# Shaping a nanobody against a JAB domain

The target is a JAB domain-containing protein from Alphaproteobacteria, and the sequence used here may be just one domain of it.

Target sequence: MQPLIDLYLEGHTVERCGFIFRDGSIVEIDNVHSEPERGFRMDPKQILEHVDNPDLVGTWHTHPGGDPNLSQEDYAGFLSWPHLEHHIVGELRGTPTVESFVIDNGLVLKK

Starting nanobody: QVQLQESGGGLVQPGGSLRLSCAASGSLFNLIYLGWYRQDPGKGRELVALIFRKGTLVYAGSVKGRFTISRDNAKNTVYLEMSSLKPEDTAVYYCNAELLDDDVGPQPFWGQGTQVTVSS

Co-folded model of the target and the binder:
């Protein structure tokens, strides 16, 4: 998860988001949310470029200045990608931290 | 407003086979995937299999090798071929479509469900 920590440390005020692949590489997708400092929505055209890639293994997004805990909106969004791992990058006591989640039996569970 | 109608459920003995069908009507514009979920009473819906718009297939580990998902684009129909059925496959099976809405992102659509019962 170091690439996500490095991305977080670049500094930002809006949520950033994207995909992660089997080789560990990440792709950033534009956040087109109307209030991007408080939520994220991946650009639909960019989503469609990646959804069929068999090496796609996860999603990621950031909580700038916030903890990496699962919000209700995050919970609902993760359920649309039941086969992927989901990663939130935030801060615990000022330390950049990645929390990872999976879908099991219809529930979003911390890994 | 896509509409999904399942068929093909029923009662089958362990080791048996069933084929579920799901007919989709309405627009599949911006389809992400079509697929099948199943649900035991009192639990959430569990992923069974997905077929993505360009053909990538995903299976739950518990069904891999026994179930096959396929799609007939001409009929807008998705199928689930189930073989080597076990009592733990007993569930209501739901057809699912995920379409990408330009304003709100991924949006799920569900059929009414079809019962599959595997009983000795």
């Amino acid at each position: 998860m170091q690439p996500l920590i490095d991305l977080y440390l670049e500094g930002h005020t809006v949520e950033r988001c994207g995909f992660i692949f089997r080789d560990g590489s990440i792709v950033e997708i534009d956040n087109v949310h109307s209030e991007p400092e408080r939520g994220f929505r991946m650009d639909p055209k960019q989503i469609l470029e990646h959804v069929d890639n068999p090496d796609l293994v996860g999603t990621w997004h950031t909580h700038p200045g916030g903890d990496p805990n699962l919000s209700q909106e995050d919970y609902a969004g993760f359920l649309s990608w039941p086969h992927l791992e989901h990663h939130i990058v935030g801060e615990l006591r000022g330390t950049p931290t990645v929390e990872s989640f999976v879908i099991d039996n219809g529930l979003v569970l911390k890994k | 407003q896509v509409q999904l109608q399942e068929s093909g459920g029923g009662l089958v003995q362990p080791g048996g086979s069933l084929r579920l069908s799901c007919a989709a009507s309405g627009s599949l514009f911006n389809l992400i995937y079509l697929g099948w979920y199943r649900q035991d009473p009192g639990k959430g819906r569990e992923l069974v299999a997905l077929i993505f718009r360009k053909g990538t297939l995903v299976y739950a580990g518990s069904v891999k090798g026994r179930f096959t998902i396929s799609r007939d684009n001409a009929k807008n129909t998705v199928y689930l071929e189930m073989s080597s059925l076990k009592p733990e496959d007993t569930a209501v099976y739901y057809c699912n479509a995920e379409l990408l809405d330009d304003d709100v992102g991924p949006q799920p659509f569900w059929g009414q469900g079809t019962q599959v019962t595997v009983s000795s």

Residues are numbered sequentially along each chain, without an antibody numbering scheme. All structures and outcomes here come from computational prediction and assessment of the interface, not from measurement.

The target's site includes a hydrophobic helical patch (Pro44, Ile47 and Leu48), flanked by loop residues Arg41, Val51 and Asp52. Nearby, Ser80 ends a helix and leads into Trp81, Pro82 and His83. In the starting nanobody, CDR1 reaches Val51, Ser80 and Trp81, CDR2 gathers around Asp52 and His83, and CDR3 covers the helical patch and Ser80. Each variant is compared with its parent, the best design up to that point.

## The helical patch and the loops around it

The first variant combines Phe29Ala in the binder's CDR1 with Leu100Val in CDR3, and its predicted binding outlook is strongly positive. Neither Phe29 nor Ala29 holds a steady contact with the target. Leu100 rests against the target's Pro44, Ile47 and Leu48, while the shorter valine keeps only Pro44 and Leu48. In CDR2, Arg53 gains packing against target Val51, and the Thr56 backbone gains a hydrogen bond to Asp52. Trimming the side chains may let the loops settle more closely, but we cannot credit either mutation alone. This variant becomes the parent.

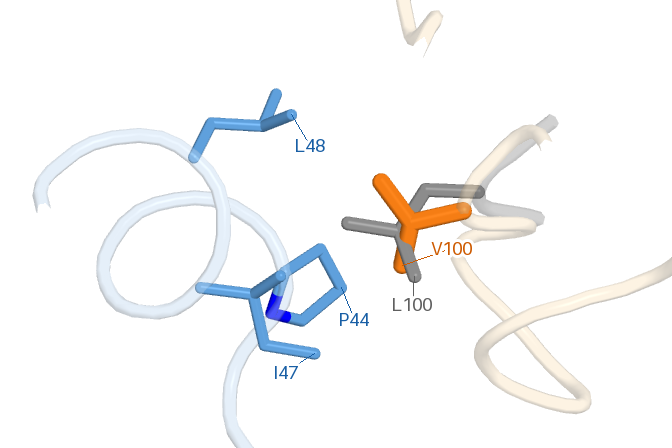
Leu100Val beside Pro44, Ile47 and Leu48, with the old side chain in gray, the new one in orange and target residues in blue. These views use one predicted model apiece and draw its polar contacts as dashes; the text goes by what most predictions agree on, which may be fewer bonds.

With Phe52Ile in CDR2 and Val100Trp in CDR3, predicted binding suffers badly. The binder's Phe52 lies against target Val51, Asp52 and His83, whereas isoleucine touches Asp52 and Pro54. Trp100 reaches Ile47 as well as Pro44 and Leu48, but the pose shifts. Binder Ile32 loses Val51 and Trp81, and Tyr33 gives up its hydrogen bond to the Ser80 backbone, turning to Val51 and His83. Either the lost ring or the added bulk could be responsible. Notice that a residue can gain a contact while the design as a whole loses ground.

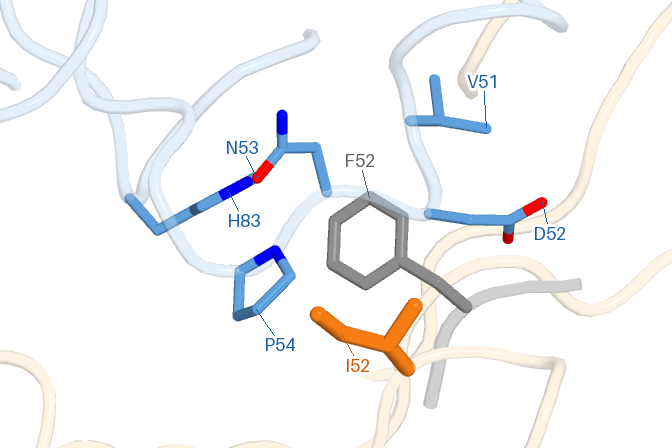
Phe52Ile with target residues Val51, Asp52, Asn53, Pro54 and His83.

With Leu31Phe in CDR1, the predicted affinity for the target falls sharply. Leu31 only grazes the target's Leu48, and phenylalanine finds no lasting contact. The binder moves, gaining Asn30 against Leu48, Val100 against Ile47 and a salt bridge from Arg53 to Asp52. It loses Ile32's contact with Val51, Tyr33's hydrogen bond to Ser80, and the backbone pairing of framework Arg45 with target Gly106. Position 31 may therefore matter mainly for how CDR1 is shaped.

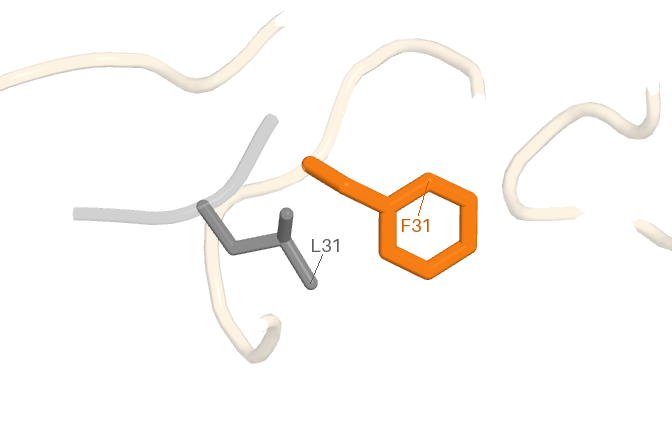
Leu31Phe, with no target residue close enough to be drawn.

Once Tyr33Gln is made in CDR1, the modelled interaction is severely undermined. The binder's tyrosine hydrogen-bonds to the backbone of target Ser80 and lies against Pro82. With glutamine, the binder cannot be placed with confidence. Glutamine can form hydrogen bonds too, but it probably lacks the reach and rigid ring needed for both jobs.

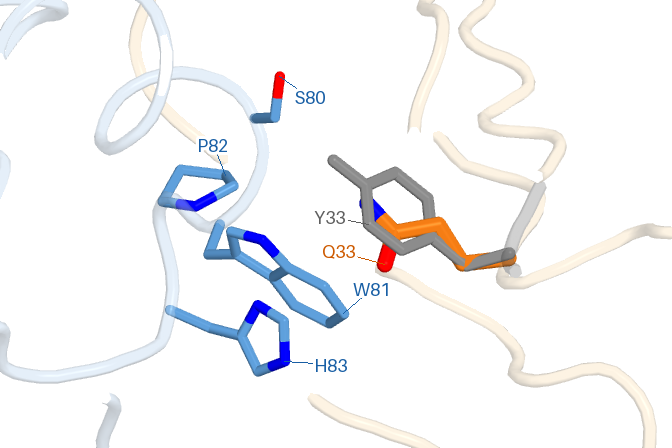
Tyr33Gln with target residues Ser80, Trp81, Pro82 and His83.

## Around Val51 and Asp52

For Lys54Leu in CDR2, the predicted binding outlook is positive. Both lysine and leucine lie against the target's Asp52 and hydrogen-bond to it through their backbone, a bond that needs no particular side chain. The lysine makes no salt bridge here, so removing its charge plausibly costs little. Binder Asn30 also gains packing against Leu48, although the local contacts do not clearly explain the improvement. Leu54 is carried forward.

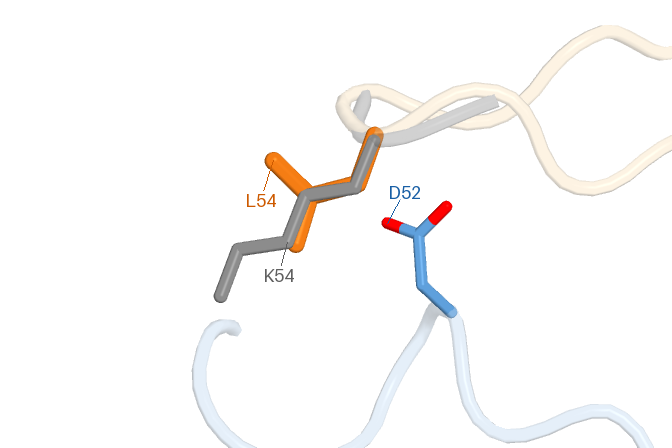
Lys54Leu beside the target's Asp52.

When Asn30Lys and Ile32Arg are introduced together in CDR1, predicted binding suffers heavily. In the parent, Asn30 touches target Leu48, and Ile32 sits against Val51 and Trp81. The variant has no reliable placement on the target. Long, charged side chains seem a poor match for these hydrophobic partners, though the pair does not tell us which does the damage.

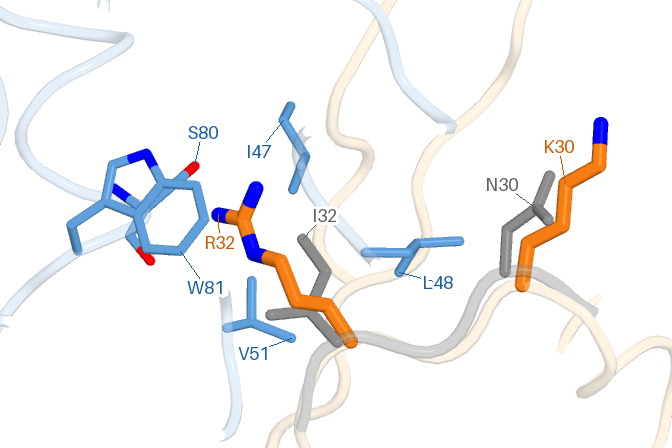
Asn30Lys and Ile32Arg, laid onto the parent's pose, near target residues Ile47, Leu48, Val51, Ser80 and Trp81.

With Leu31Val, the expected affinity falls. The faint contact of Leu31 with target Leu48 disappears, and elsewhere binder Tyr37 loses Pro82 and Leu50 loses His83. Both a larger and a smaller hydrophobic residue have now fared worse than leucine, which suggests that its particular shape helps to position the loop.

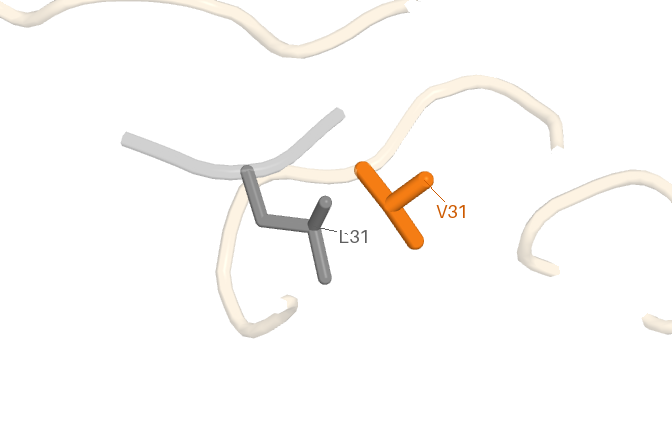
Leu31Val, with no target residue within drawing distance.

Once Tyr33Phe is made, the predicted interaction is greatly weakened. The ring still rests on target Pro82, but without a hydroxyl it cannot hydrogen-bond to the Ser80 backbone. Binder Leu47 loses Pro82, Arg53 loses Val51, and Gly55 loses its backbone hydrogen bond to Asp52. A new salt bridge between Arg53 and Asp52 does not compensate. Because only the hydroxyl is removed, this comparison is good evidence that its hydrogen bond helps to hold the interface in register.

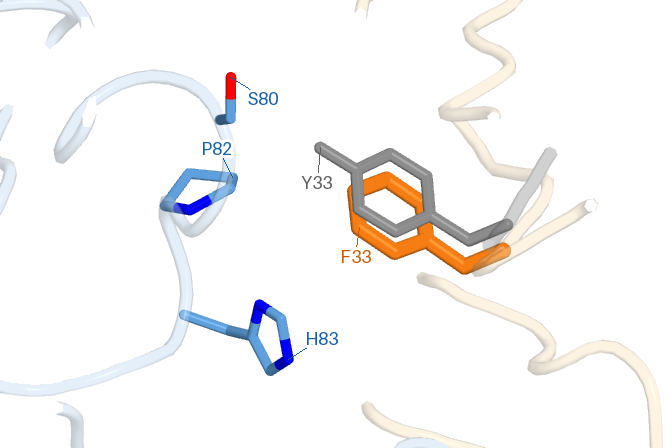
Tyr33Phe with target residues Ser80, Pro82 and His83.

For Arg53Glu in CDR2, the computed binding outlook is strongly negative. The parent's arginine packs against target Val51, and the glutamate variant yields no dependable pose. Glutamate is shorter and brings a negative charge near the target's Asp52, so lost packing and repulsion may both contribute.

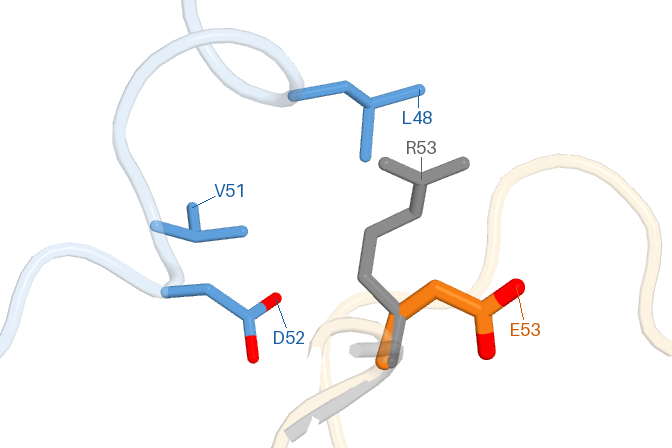
Arg53Glu, laid onto the parent's pose, near target residues Leu48, Val51 and Asp52.

## The Ser80 to Pro82 segment and its neighbours

With Asn30His and Tyr33Pro in CDR1, predicted binding suffers severely. The parent uses Asn30 against target Leu48 and Tyr33 against Ser80 and Pro82, while the variant's position on the target is uncertain. Proline has no hydroxyl and also restricts the backbone. The earlier single mutations make Tyr33 the natural suspect, but the effect of His30 remains unknown.

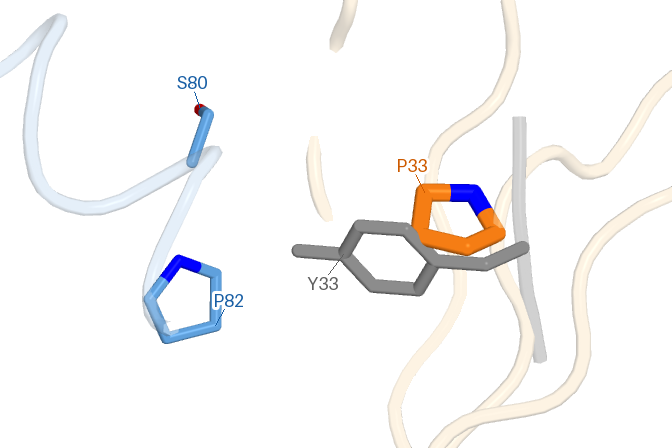
Tyr33Pro, laid onto the parent's pose, beside target residues Ser80 and Pro82.

With Tyr33Met in CDR1 and Pro106Arg in CDR3, the modelled affinity drops steeply. No convincing pose emerges. Methionine cannot reproduce tyrosine's hydrogen bond to target Ser80, and arginine puts a flexible, charged chain where the compact Pro106 fits against Ile47 and Trp81. Either change could disrupt the interface, so this variant does not establish that proline is required.

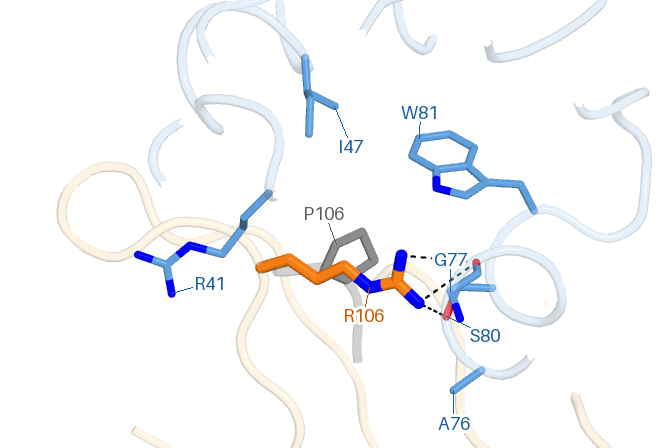
Pro106Arg among target residues Arg41, Ile47, Ala76, Gly77, Ser80 and Trp81.

Once Arg53Phe is made, the computed interaction is badly undermined. Arginine's contact with target Val51 might suggest that a hydrophobic residue would serve, yet the phenylalanine variant cannot be positioned reliably. Repulsion from Asp52 cannot explain this case. Taking glutamate and phenylalanine together, we can infer that the position favors arginine's long, flexible chain, its positive charge, or both.

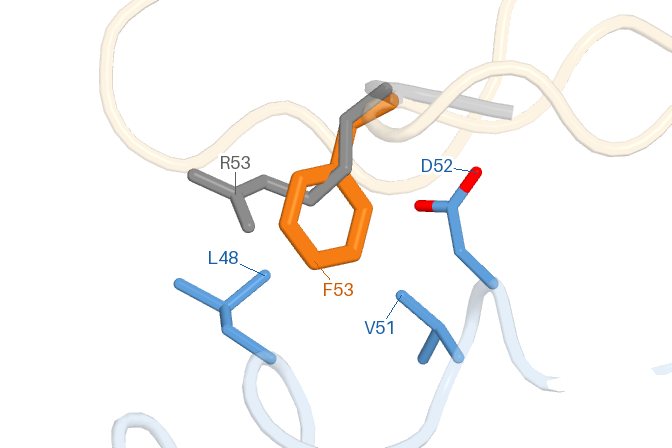
Arg53Phe, laid onto the parent's pose, near target residues Leu48, Val51 and Asp52.

For Glu98Ala in CDR3, the predicted binding outlook is very poor. Glu98 both hydrogen-bonds to the target's Ser80 and packs against it, and with alanine the prediction settles on no trustworthy pose. Alanine removes the polar group and most of the side chain's volume at once, so this variant alone cannot tell us which matters.

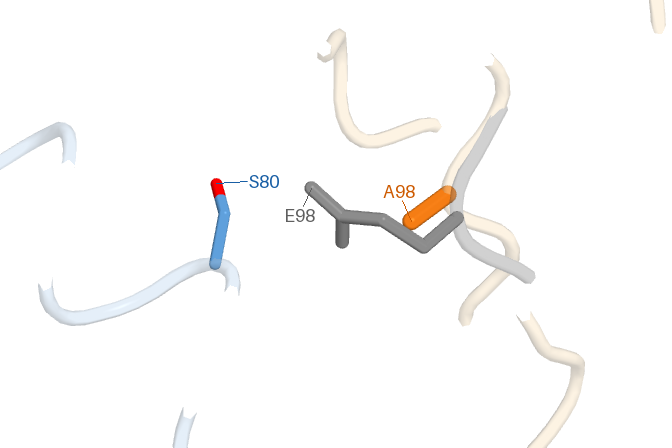
Glu98Ala beside the target's Ser80.

When Tyr33Ser in CDR1 is combined with Leu54Arg in CDR2, predicted binding suffers greatly. Ser33 has a hydroxyl but makes no stable contact, presumably because it is too short to reach Ser80 or Pro82. Arg54 keeps leucine's packing and backbone hydrogen bond with target Asp52 and adds a salt bridge. Binder Glu46 gains Asn105 and Leu50 moves from His83 to Pro82, while Tyr37 loses Pro82 and Thr56 loses its packing on Asp52. The salt bridge does not rescue the pair, though Arg54 alone is untested.

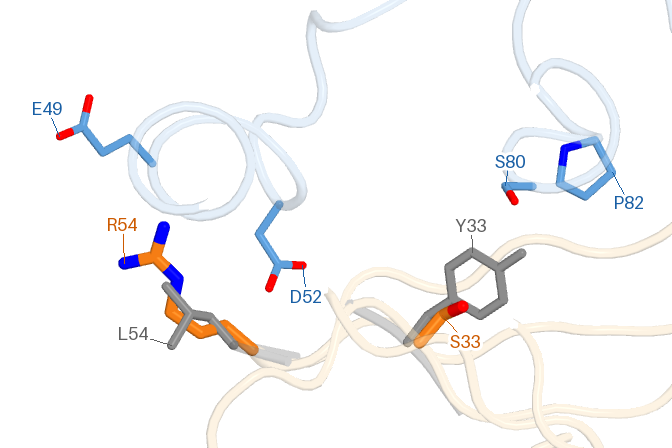
Leu54Arg and Tyr33Ser with target residues Glu49, Asp52, Ser80 and Pro82.

With Glu98Leu, the predicted affinity rises. Leucine gives up the hydrogen bond to target Ser80 but still packs against that residue and now reaches Trp81. Binder Ile32 also gains a contact with Ile47. Compare this with alanine: both lose the hydrogen bond, but only leucine fills the space. The position therefore seems to need volume, with a nonpolar chain suiting the neighbouring tryptophan better than a carboxylate does. This variant becomes the parent.

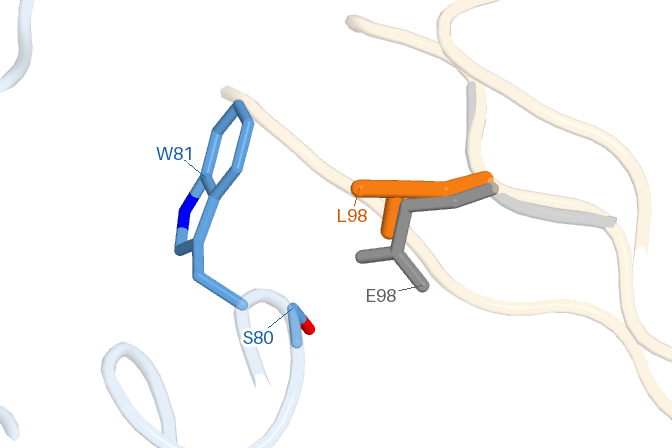
Glu98Leu beside target residues Ser80 and Trp81.

## The margins near Leu48 and Arg41

Once Leu31Phe in CDR1 and Val104Asp in CDR3 are made together, the predicted interaction is weakened. Position 31 only brushes target Leu48, before and after, and the same is true of position 104 and Arg41. Aspartate might be expected to pair with that arginine, but no salt bridge appears. Meanwhile, binder Arg53 loses Val51. Phe31 was unfavorable in an earlier parent, so we cannot assign the decline to Asp104.

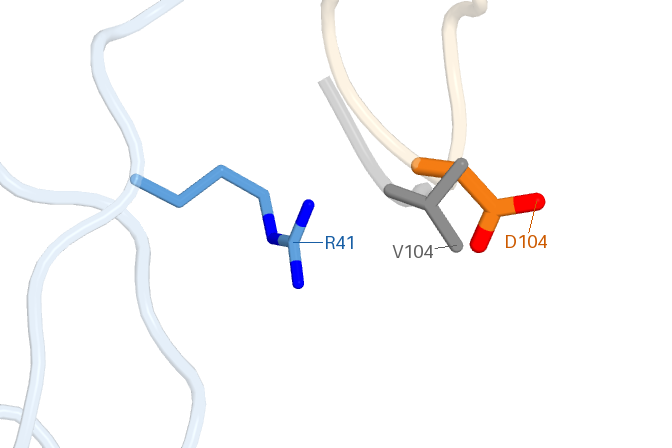
Val104Asp near the target's Arg41.

## The interface as a whole

The best design carries Phe29Ala, Lys54Leu, Glu98Leu and Leu100Val. It is predicted to bind far better than the starting nanobody, and its interface is modelled with confidence.

Final nanobody: QVQLQESGGGLVQPGGSLRLSCAASGSLANLIYLGWYRQDPGKGRELVALIFRLGTLVYAGSVKGRFTISRDNAKNTVYLEMSSLKPEDTAVYYCNALLVDDDVGPQPFWGQGTQVTVSS

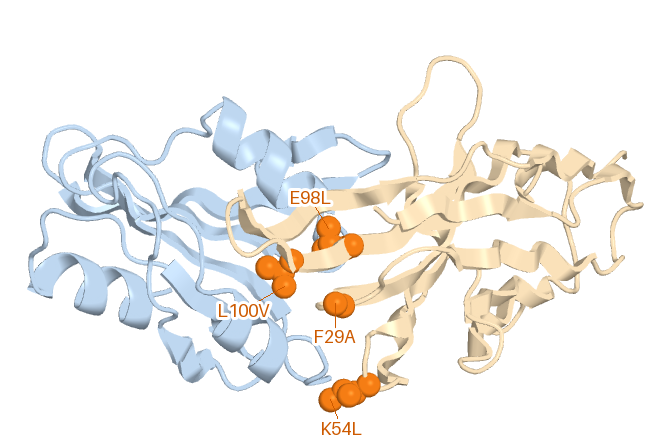
The whole final complex, with the target in pale blue, the binder in pale orange and side chains that differ from the start as orange spheres.

The predictions favor well-fitted nonpolar side chains over the target's hydrophobic surface. Binder Ile32 covers Ile47, Val51 and Trp81, Val100 meets Pro44 and Leu48, Pro106 lies against Ile47 and Trp81, and Phe52 spans Val51 and His83. Support for these particular residues comes only from paired mutations. Single mutations argue more directly for a leucine-sized side chain at 98, against Ser80 and Trp81, and for leucine at 31 and 54.

Among the polar residues, the predictions favor Tyr33, whose ring carries a hydroxyl to the Ser80 backbone, and Arg53, which lies along Leu48 and Val51. The modelled interface also uses backbone hydrogen bonds from binder residues 54 to 56 to target Asp52, from Asp103 to Arg41, and from Arg45 to Gly106.

The predictions discourage replacing Tyr33 or Arg53, resizing Leu31, shrinking position 98 to alanine, and adding charges where CDR1 meets the hydrophobic patch. They also give no reason to trade packing or the Tyr33 hydrogen bond for a salt bridge to Asp52, since every variant that gains that bridge loses other contacts and is predicted to bind less well.